# Nanobody mutants against the toxin RelG

Target, toxin RelG: MKYEVDYPEKIFKRDFRPLSPEIRKKIKKLIEDEIAFNPFKVGKPLSGNLKGYRSFRTKDCRIVYRINIAEHKIIPASVGYRKDVYDKIPLDLL

Starting nanobody, numbered sequentially along its chain: DVQLQASGGGSVQAGGSLRLSCVASQNLDDDWLLGWYRQVPGSQRERVALIFGDFTFYAGSVEGRFTISRDNAKNSIYLQMNNLKPEDSAVYYCRANDEGDYWGQGTQVTVSS

The two are predicted to dock like this:
Amino acid sequence: MKYEVDYPEKIFKRDFRPLSPEIRKKIKKLIEDEIAFNPFKVGKPLSGNLKGYRSFRTKDCRIVYRINIAEHKIIPASVGYRKDVYDKIPLDLL
Amino acid sequence: DVQLQASGGGSVQAGGSLRLSCVASQNLDDDWLLGWYRQVPGSQRERVALIFGDFTFYAGSVEGRFTISRDNAKNSIYLQMNNLKPEDSAVYYCRANDEGDYWGQGTQVTVSS
């Protein structure tokens, strides 16, 4: 059953605003059409300071998210161009 | 300083439709985070819909029934509400956010069974 997507307000100005319109549409589609349907399967678990989060990657971009099982939601925590992902994962995700 | 004027609320029977409008005092481009929120007395204000560029988001309770849109030529944000239900009754507020955070005064929507 599809998870509801709960976009934190900060992600729009911090992460989406710098992206091209094409990449924004691609990321939305990946979140809503891929991650939301199989959030435990499609993303790779992260460790260290990002334990509890998962990362979904394509050639162009990366999406960091977490899963709220009790509310049946996924929460995108960070999005961006793939080239920026490792060095720019924000520590203040929400 | 941006001022937002919300309108279009009213009373309708369940299953009916309304279109909310929100006019801004200045031009709102694709960099603004625009949205509609609603509040019933005694509850927290809840996010109904957001628009950011071409990018739209909806609360699960309204998805498929409500459509957010904007008209940059008219400095306006809209919420088309179809198949209205009594639980949609609330005061609806538009919001525009960029460097500042601006809210409309609200417009009442009442859906009777």
């Amino acid at each position: 059953m599809k998870y509801e997507v709960d976009y934190p307000e900060k992600i729009f100005k911090r992460d989406f605003r710098p992206l091209s319109p094409e990449i924004r549409k691609k990321i939305k589609k990946l979140i809503e059409d891929e991650i939301a349907f199989n959030p435990f399967k499609v993303g790779k678990p992260l460790s260290g300071n990002l334990k509890g989060y998962r990362s979904f990657r394509t050639k162009d971009c990366r999406i960091v998210y977490r899963i709220n099982i009790a509310e049946h939601k996924i929460i995108p925590a960070s999005v961006g161009y793939r080239k920026d992902v490792y060095d720019k994962i924000p520590l203040d995700l929400l | 300083d941006v001022q937002l004027q919300a309108s279009g609320g009213g009373s309708v029977q369940a299953g009916g439709s309304l279109r909310l409008s929100c006019v801004a005092s200045q031009n709102l481009d694709d960099d603004w985070l625009l949205g509609w929120y609603r509040q019933v007395p005694g509850s927290q204000r809840e996010r109904v819909a957001l628009i950011f560029g071409d990018f739209t988001f909806y609360a699960g309770s309204v998805e498929g029934r409500f459509t957010i849109s904007r008209d940059n030529a008219k400095n306006s944000i809209y919420l088309q509400m179809n198949n209205l239900k009594p639980e949609d009754s609330a005061v609806y507020y538009c919001r525009a956010n960029d460097e500042g955070d601006y809210w409309g005064q609200g417009t009442q929507v009442t859906v009777s069974s």

All structures and binding outcomes here come from prediction rather than measurement.

## Mutant 1

The nanobody's Phe55, in CDR2, rests against the target's Phe12, Phe16, Arg24 and Lys28. What word describes the predicted effect on binding of changing Phe55 to Asp?

Prediction: Improvement, and a large one. Asp55 forms a salt bridge with the target's Lys25, while framework Arg47 loses its bridge to the target's Asp6. A carboxylate probably suits this lysine- and arginine-rich helical patch better than a ring does. This mutant becomes the parent, the design that further changes build on.

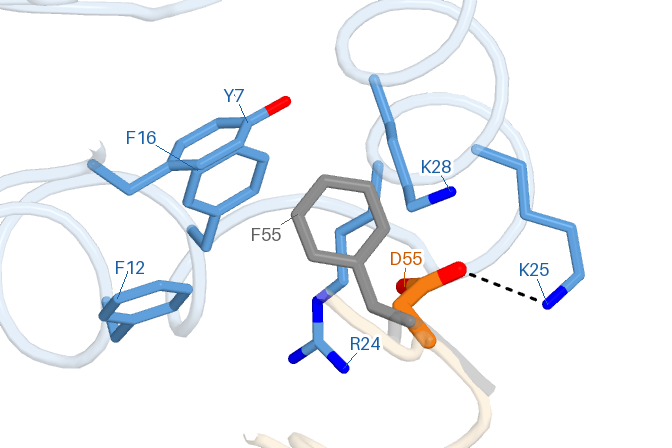
Phe55 to Asp near the target's Phe12, Phe16, Arg24, Lys25 and Lys28, with the old side chain gray, the new one orange and target residues blue. Here and below, any dashes link polar atoms that lie close in one sampled model; the description keeps to bonds found in a majority of the models.

## Mutant 2

The parent's Asp55 pairs with the target's Lys25, and Asn97 in CDR3 hydrogen-bonds to the target's Lys13. Might Asp55 to Phe with Asn97 to Leu be expected to bind more poorly?

Prediction: Yes, much poorer binding is expected. Phe55 lies against the target's Tyr7, Phe12, Phe16 and Lys28, and Leu97 only grazes Glu9 and Lys13. Undoing the earlier gain probably explains much of the drop, though Leu97 may contribute.

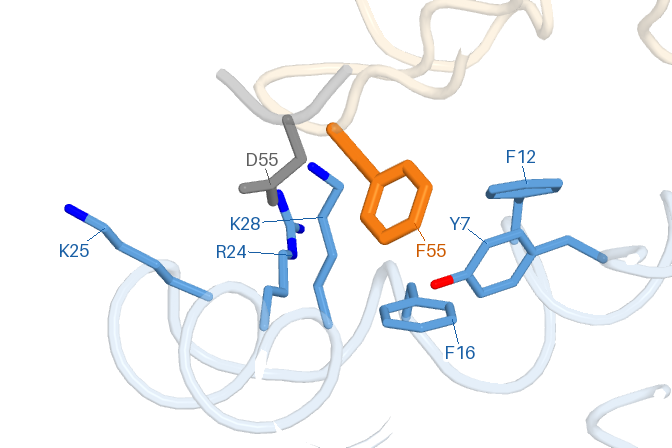
Asp55 to Phe near the target's Tyr7, Phe12, Phe16, Lys25 and Lys28.

## Mutant 3

In CDR2, Phe52 covers the target's Phe12, Phe16 and Arg17, while Phe57 meets its Tyr7, Phe12 and Lys28. Does Phe52 to Asn with Phe57 to Leu reduce the nanobody's predicted hold?

Prediction: Yes, the hold is greatly reduced. No reliable bound arrangement emerges. Removing both rings plausibly dismantles an aromatic cluster around the target's Phe12, but their separate shares are unknown.

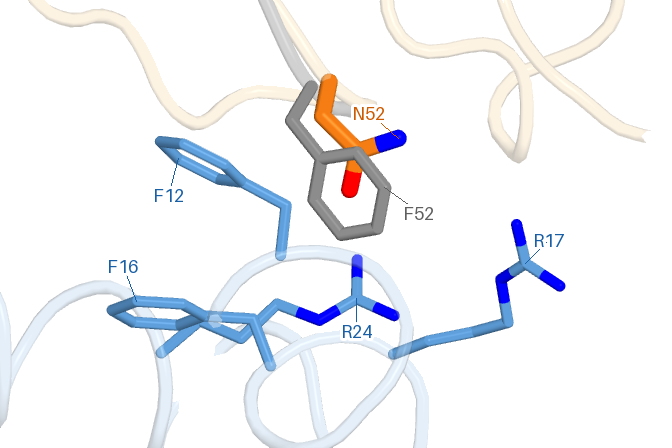
Phe52 to Asn, laid onto the parent's pose, near the target's Phe12, Phe16, Arg17 and Arg24.

## Mutant 4

Gly53 in CDR2 just brushes the target's Arg24, and Asp55 pairs with its Lys25. Would Gly53 to Arg with Asp55 to Ser be predicted to bind more weakly than the parent, or more strongly?

Prediction: Far more weakly, most likely. The mutant cannot be placed on the target with confidence. Adding a positive charge while removing a negative one probably works against this basic patch.

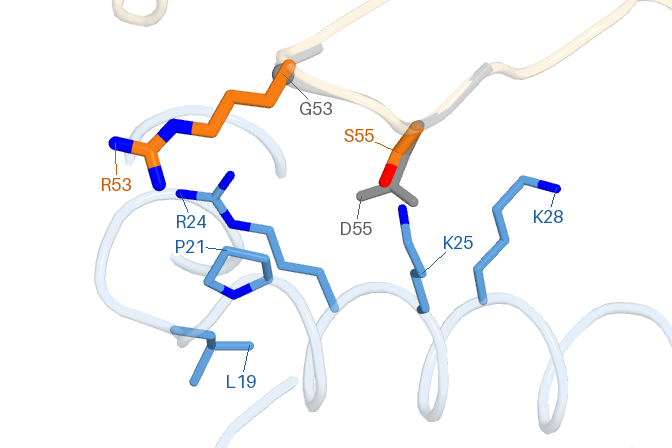
Gly53 to Arg and Asp55 to Ser, laid onto the parent's pose, near the target's Arg24, Lys25 and Lys28.

## Mutant 5

Trp32 in CDR1 makes no lasting contact with the target. What is the predicted consequence for binding of Trp32 to Phe?

Prediction: Decline. Phe32 makes no lasting contact either, so the interface does not explain the result. Tryptophan may help support the shape of the nanobody's loops.

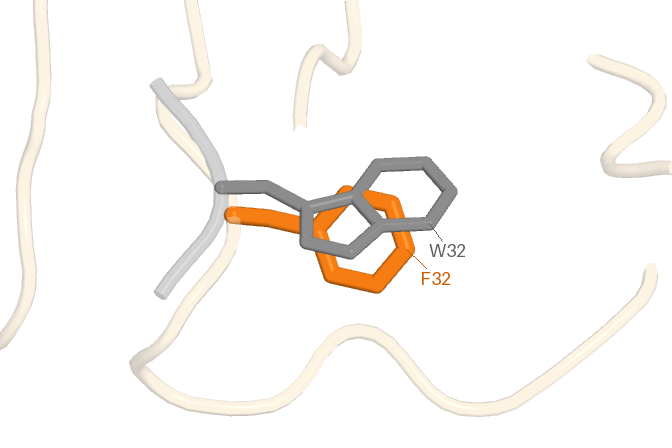
Trp32 to Phe, with no target residue close enough to be drawn.

## Mutant 6

Leu33 in CDR1 sits against the target's Glu9 and Phe12, and Asp55 bridges to its Lys25. Might Leu33 to Arg with Asp55 to Glu be expected to weaken binding?

Prediction: Yes, far weaker binding is expected. The modelled pose is too uncertain to assign contacts. Arginine may fit badly beside the target's Phe12, Lys13 and Arg17, although the longer acid at position 55 could also be responsible.

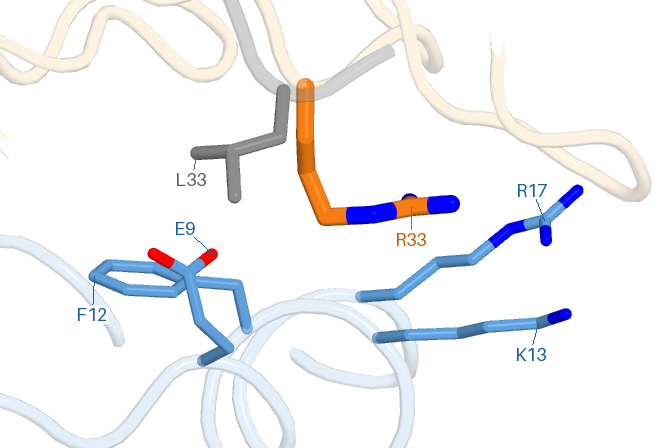
Leu33 to Arg near the target's Glu9, Phe12, Lys13 and Arg17.

## Mutant 7

In CDR2, Gly53 lightly touches the target's Arg24, and Asp54 its Lys25. Does Gly53 to His with Asp54 to Thr loosen the predicted hold?

Prediction: Yes, the hold is reduced. His53 leans on Arg24, and Thr54 skims Arg24 and Lys25. The nanobody even gains salt bridges, from Asp55 to Arg24 and from Asp98 to Lys13. Losing glycine's flexibility or an acid near the basic patch may outweigh these additions.

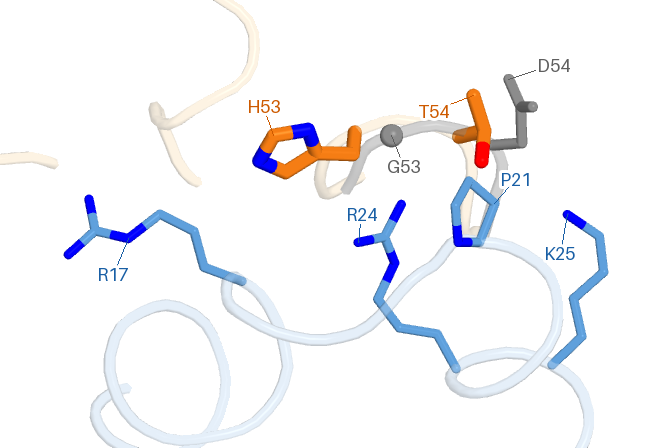
Gly53 to His and Asp54 to Thr near the target's Arg17, Pro21, Arg24 and Lys25.

## Mutant 8

Asp31 in CDR1 lies against the target's Arg17 and shares a backbone hydrogen bond with it. Thr56 in CDR2 makes a similar bond with the target's Lys28. Would Asp31 to Phe with Thr56 to Trp give weaker or stronger predicted binding?

Prediction: Much weaker, most likely. No dependable pose is found. Backbone bonds need a close approach, which either bulky ring might prevent.

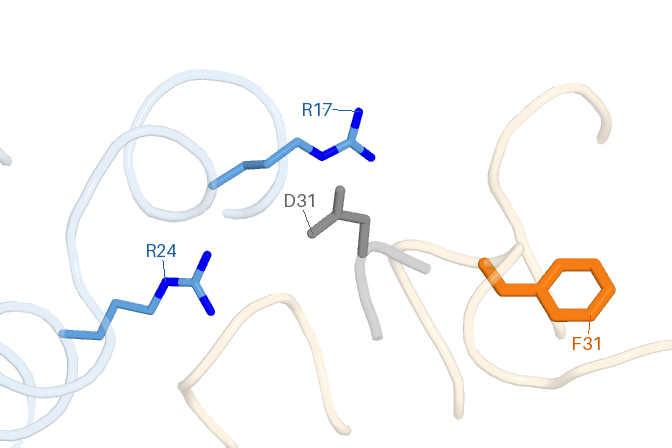
Asp31 to Phe, laid onto the parent's pose, near the target's Arg17 and Arg24.

## Mutant 9

Phe57 nestles among the target's Tyr7, Phe12 and Lys28, whereas Glu99 in CDR3 has no consistent partner. Which word sums up the predicted effect on binding of Phe57 to Gln with Glu99 to Tyr?

Prediction: Decline, and a steep one. The nanobody's position on the target becomes uncertain. Losing the Phe57 ring is the likelier cause, given its contacts, but neither change is tested alone.

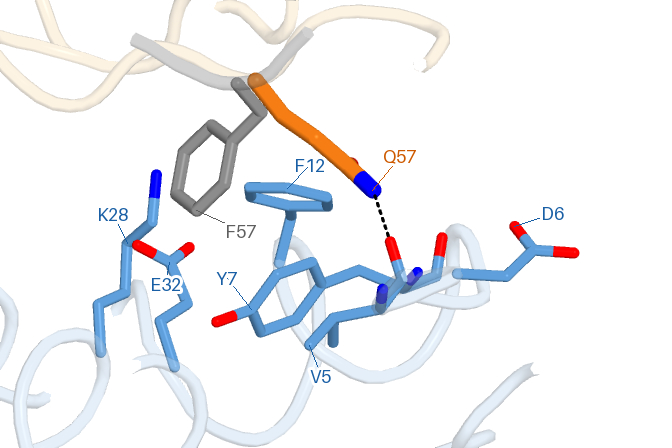
Phe57 to Gln near the target's Tyr7, Phe12, Lys28 and Glu32.

## Mutant 10

Phe52 presses on the target's Phe12, Phe16 and Arg17, and Asp54 only just reaches its Lys25. Might Phe52 to Glu with Asp54 to Asn be expected to bind more poorly?

Prediction: Yes, much poorer binding is expected. No convincing complex results. Despite the nearby arginines, an acid at position 52 probably cannot replace a ring against two phenylalanines. Neutralizing Asp54 may add to the cost.

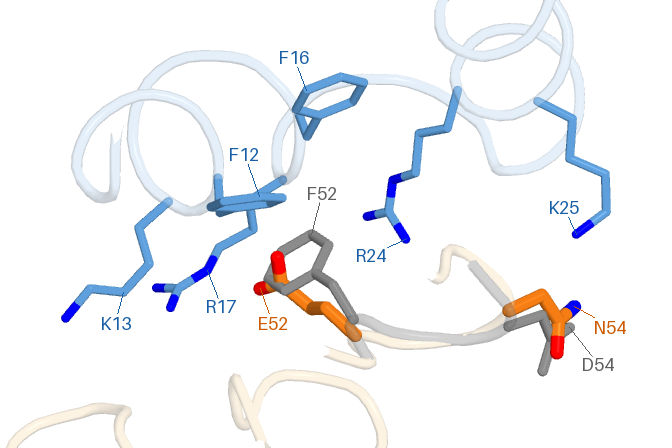
Phe52 to Glu and Asp54 to Asn, laid onto the parent's pose, near the target's Phe12, Phe16, Arg17, Arg24 and Lys25.

## Mutant 11

Leu33 contacts the target's Glu9 and Phe12, and Arg95 in CDR3 forms a salt bridge with that same Glu9. Does Leu33 to His with Arg95 to Gly lessen the predicted hold?

Prediction: Yes, the hold is sharply reduced. The binding pose is left unresolved. The changes remove a nonpolar side chain and a charge partner from one spot, and either loss could matter.

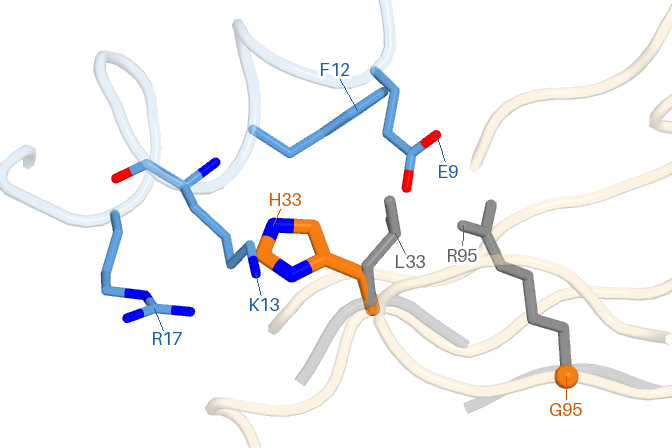
Leu33 to His and Arg95 to Gly, laid onto the parent's pose, near the target's Glu9, Phe12, Lys13 and Arg17.

## Mutant 12

In CDR1, Asp31 engages the target's Arg17, and Leu33 its Glu9 and Phe12. Would Asp31 to Glu with Leu33 to Met be predicted to bind more weakly than the parent, or more strongly?

Prediction: More weakly, most likely. Glu31 keeps no stable contact, while Met33 lies on Phe12 and Lys13. Framework Tyr37 and Arg47 gain contacts with Glu9, and Arg47 also with Phe12. However, Phe52 leaves the target's Phe12 and Phe16, and Gly60 loses a backbone hydrogen bond to its Glu4. These losses may outweigh the gains.

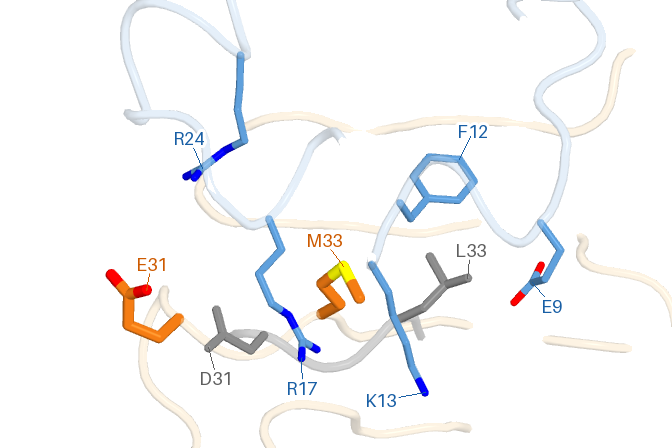
Asp31 to Glu and Leu33 to Met near the target's Glu9, Phe12, Lys13 and Arg17.

## Mutant 13

The nanobody's Asn97 hydrogen-bonds to the target's Lys13. What is Asn97 to Arg predicted to do to binding?

Prediction: Decline, by a wide margin. Arg97 forms a salt bridge with the target's Glu9, and Asp98 gains one with Lys13, so the new contacts do not account for the drop. A long, positive side chain may be unwelcome so near Lys13 and the nanobody's own Arg95.

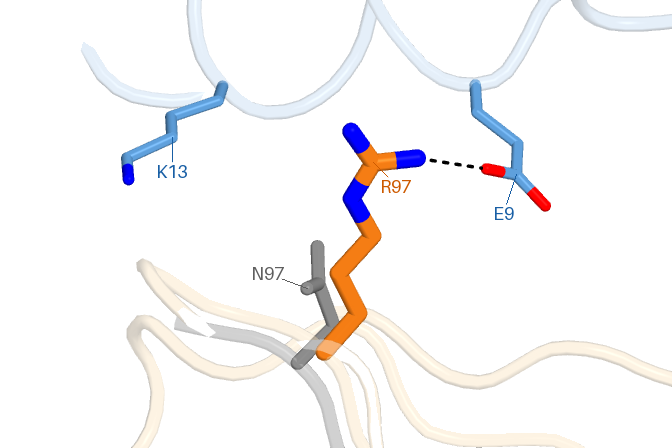
Asn97 to Arg near the target's Glu9 and Lys13.

## Mutant 14

Ala59 in CDR2 grazes the target's Glu4, and Arg95 pairs with its Glu9. Might Ala59 to Lys with Arg95 to Val be expected to bind less well?

Prediction: Yes, far poorer binding is expected. Lys59 still only grazes Glu4, and Val95 has no regular contact. Arg47 picks up a salt bridge to Glu9, Asp55 gains one to Arg24, and Leu33 reaches Lys13. These apparently fail to replace the Arg95 bridge, though Lys59 may share the blame.

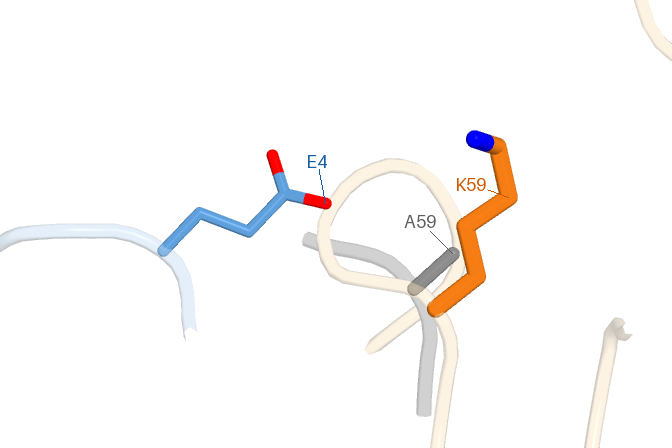
Ala59 to Lys near the target's Glu4.

## Mutant 15

The nanobody's Asp31 rests on the target's Arg17 and shares a backbone hydrogen bond with it. Does Asp31 to Ser reduce the predicted hold?

Prediction: Yes, the hold is reduced. Ser31 keeps the backbone bond but no longer rests on Arg17, and Phe52 loses touch with the target's Phe12. The larger, negative aspartate probably complements Arg17 better in this parent.

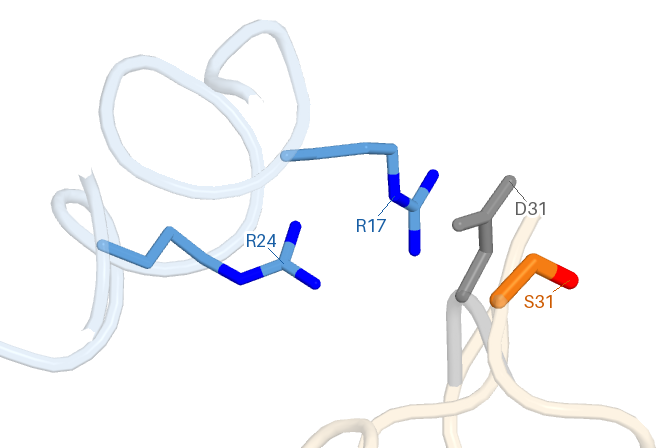
Asp31 to Ser near the target's Arg17 and Arg24.

## Mutant 16

Asn97 offers a small polar partner to the target's Lys13. Would Asn97 to Tyr give weaker or stronger predicted binding than the parent?

Prediction: Weaker, most likely. Tyr97 lies against the target's Glu9 and makes a backbone hydrogen bond with Lys13. Asp98 gains a salt bridge to Lys13, but Asp31 loses its backbone bond to Arg17. As with arginine, a larger side chain seems to suit this position less well.

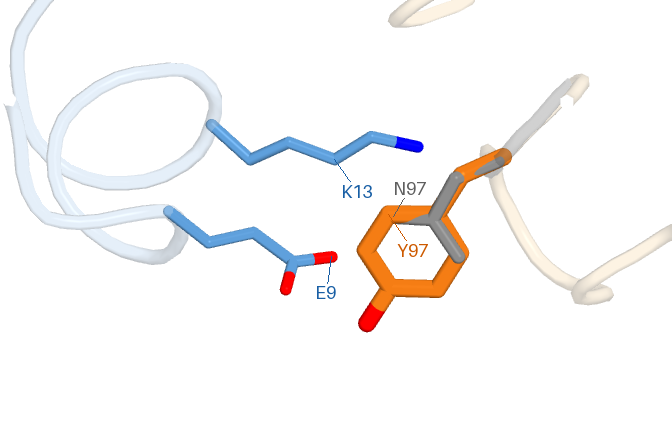
Asn97 to Tyr near the target's Glu9 and Lys13.

## Mutant 17

The parent's Asp31 contacts the target's Arg17, and Leu33 its Glu9 and Phe12. What word describes the predicted effect on binding of Asp31 to Ser with Leu33 to Ile?

Prediction: Improvement. Ser31 only brushes Arg17, while Ile33 spans Phe12, Lys13 and Arg17. Tyr37 and Arg47 gain contacts with Glu9, and Arg47 also with Phe12. Phe52 leaves Phe12, and the hydrogen bonds from Gly60 to Glu4 and from Asn97 to Lys13 disappear.

Since Ser31 alone fares worse than the parent, the gain points to Ile33, at least alongside serine. Its branched shape may fit the target's helix better. Mutant 12 gains the same framework contacts yet declines, so those alone are not enough. Both changes are kept.

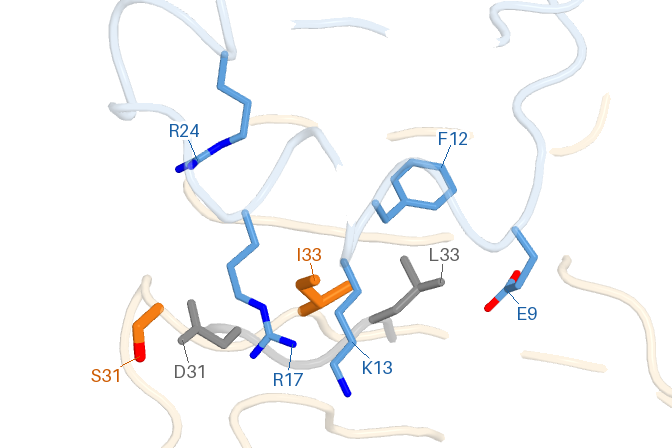
Asp31 to Ser and Leu33 to Ile near the target's Glu9, Phe12, Lys13 and Arg17.

## What the predictions favor against RelG

Mutant 17 is the best design overall, carrying Asp31 to Ser, Leu33 to Ile and Phe55 to Asp. Its interface is modelled with confidence, and it is predicted to bind far better than the starting nanobody.

Final sequence: DVQLQASGGGSVQAGGSLRLSCVASQNLDDSWILGWYRQVPGSQRERVALIFGDDTFYAGSVEGRFTISRDNAKNSIYLQMNNLKPEDSAVYYCRANDEGDYWGQGTQVTVSS

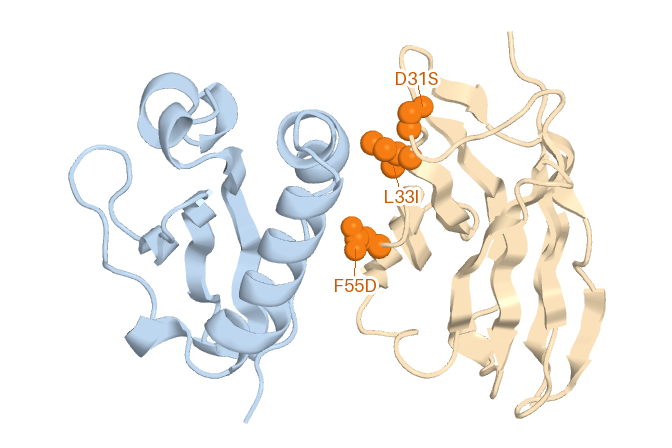
The final complex, with the target pale blue, the nanobody pale orange and side chains that differ from the start as orange spheres.

The predictions favor a nonpolar center over the target's Tyr7, Phe12 and Phe16, supplied by the nanobody's Ile33, Leu50, Phe52 and Phe57. Around it they favor matched charges: Asp55 for the target's Arg24 and Lys25, Asp98 for its Arg17, and Arg47 and Arg95 for its Glu9. The nanobody's Tyr37 also hydrogen-bonds to Glu9, and Thr56 makes a backbone bond with the target's Lys28.

In the nanobody, they disfavor Phe at position 55, Arg or Tyr at 97, and replacing Trp32 with Phe. With less certainty, because the changes come in pairs, they also argue against removing the rings at 52 and 57, losing Arg95, putting Arg or His at 33, or enlarging Gly53. An extra salt bridge is no guarantee of better predicted binding.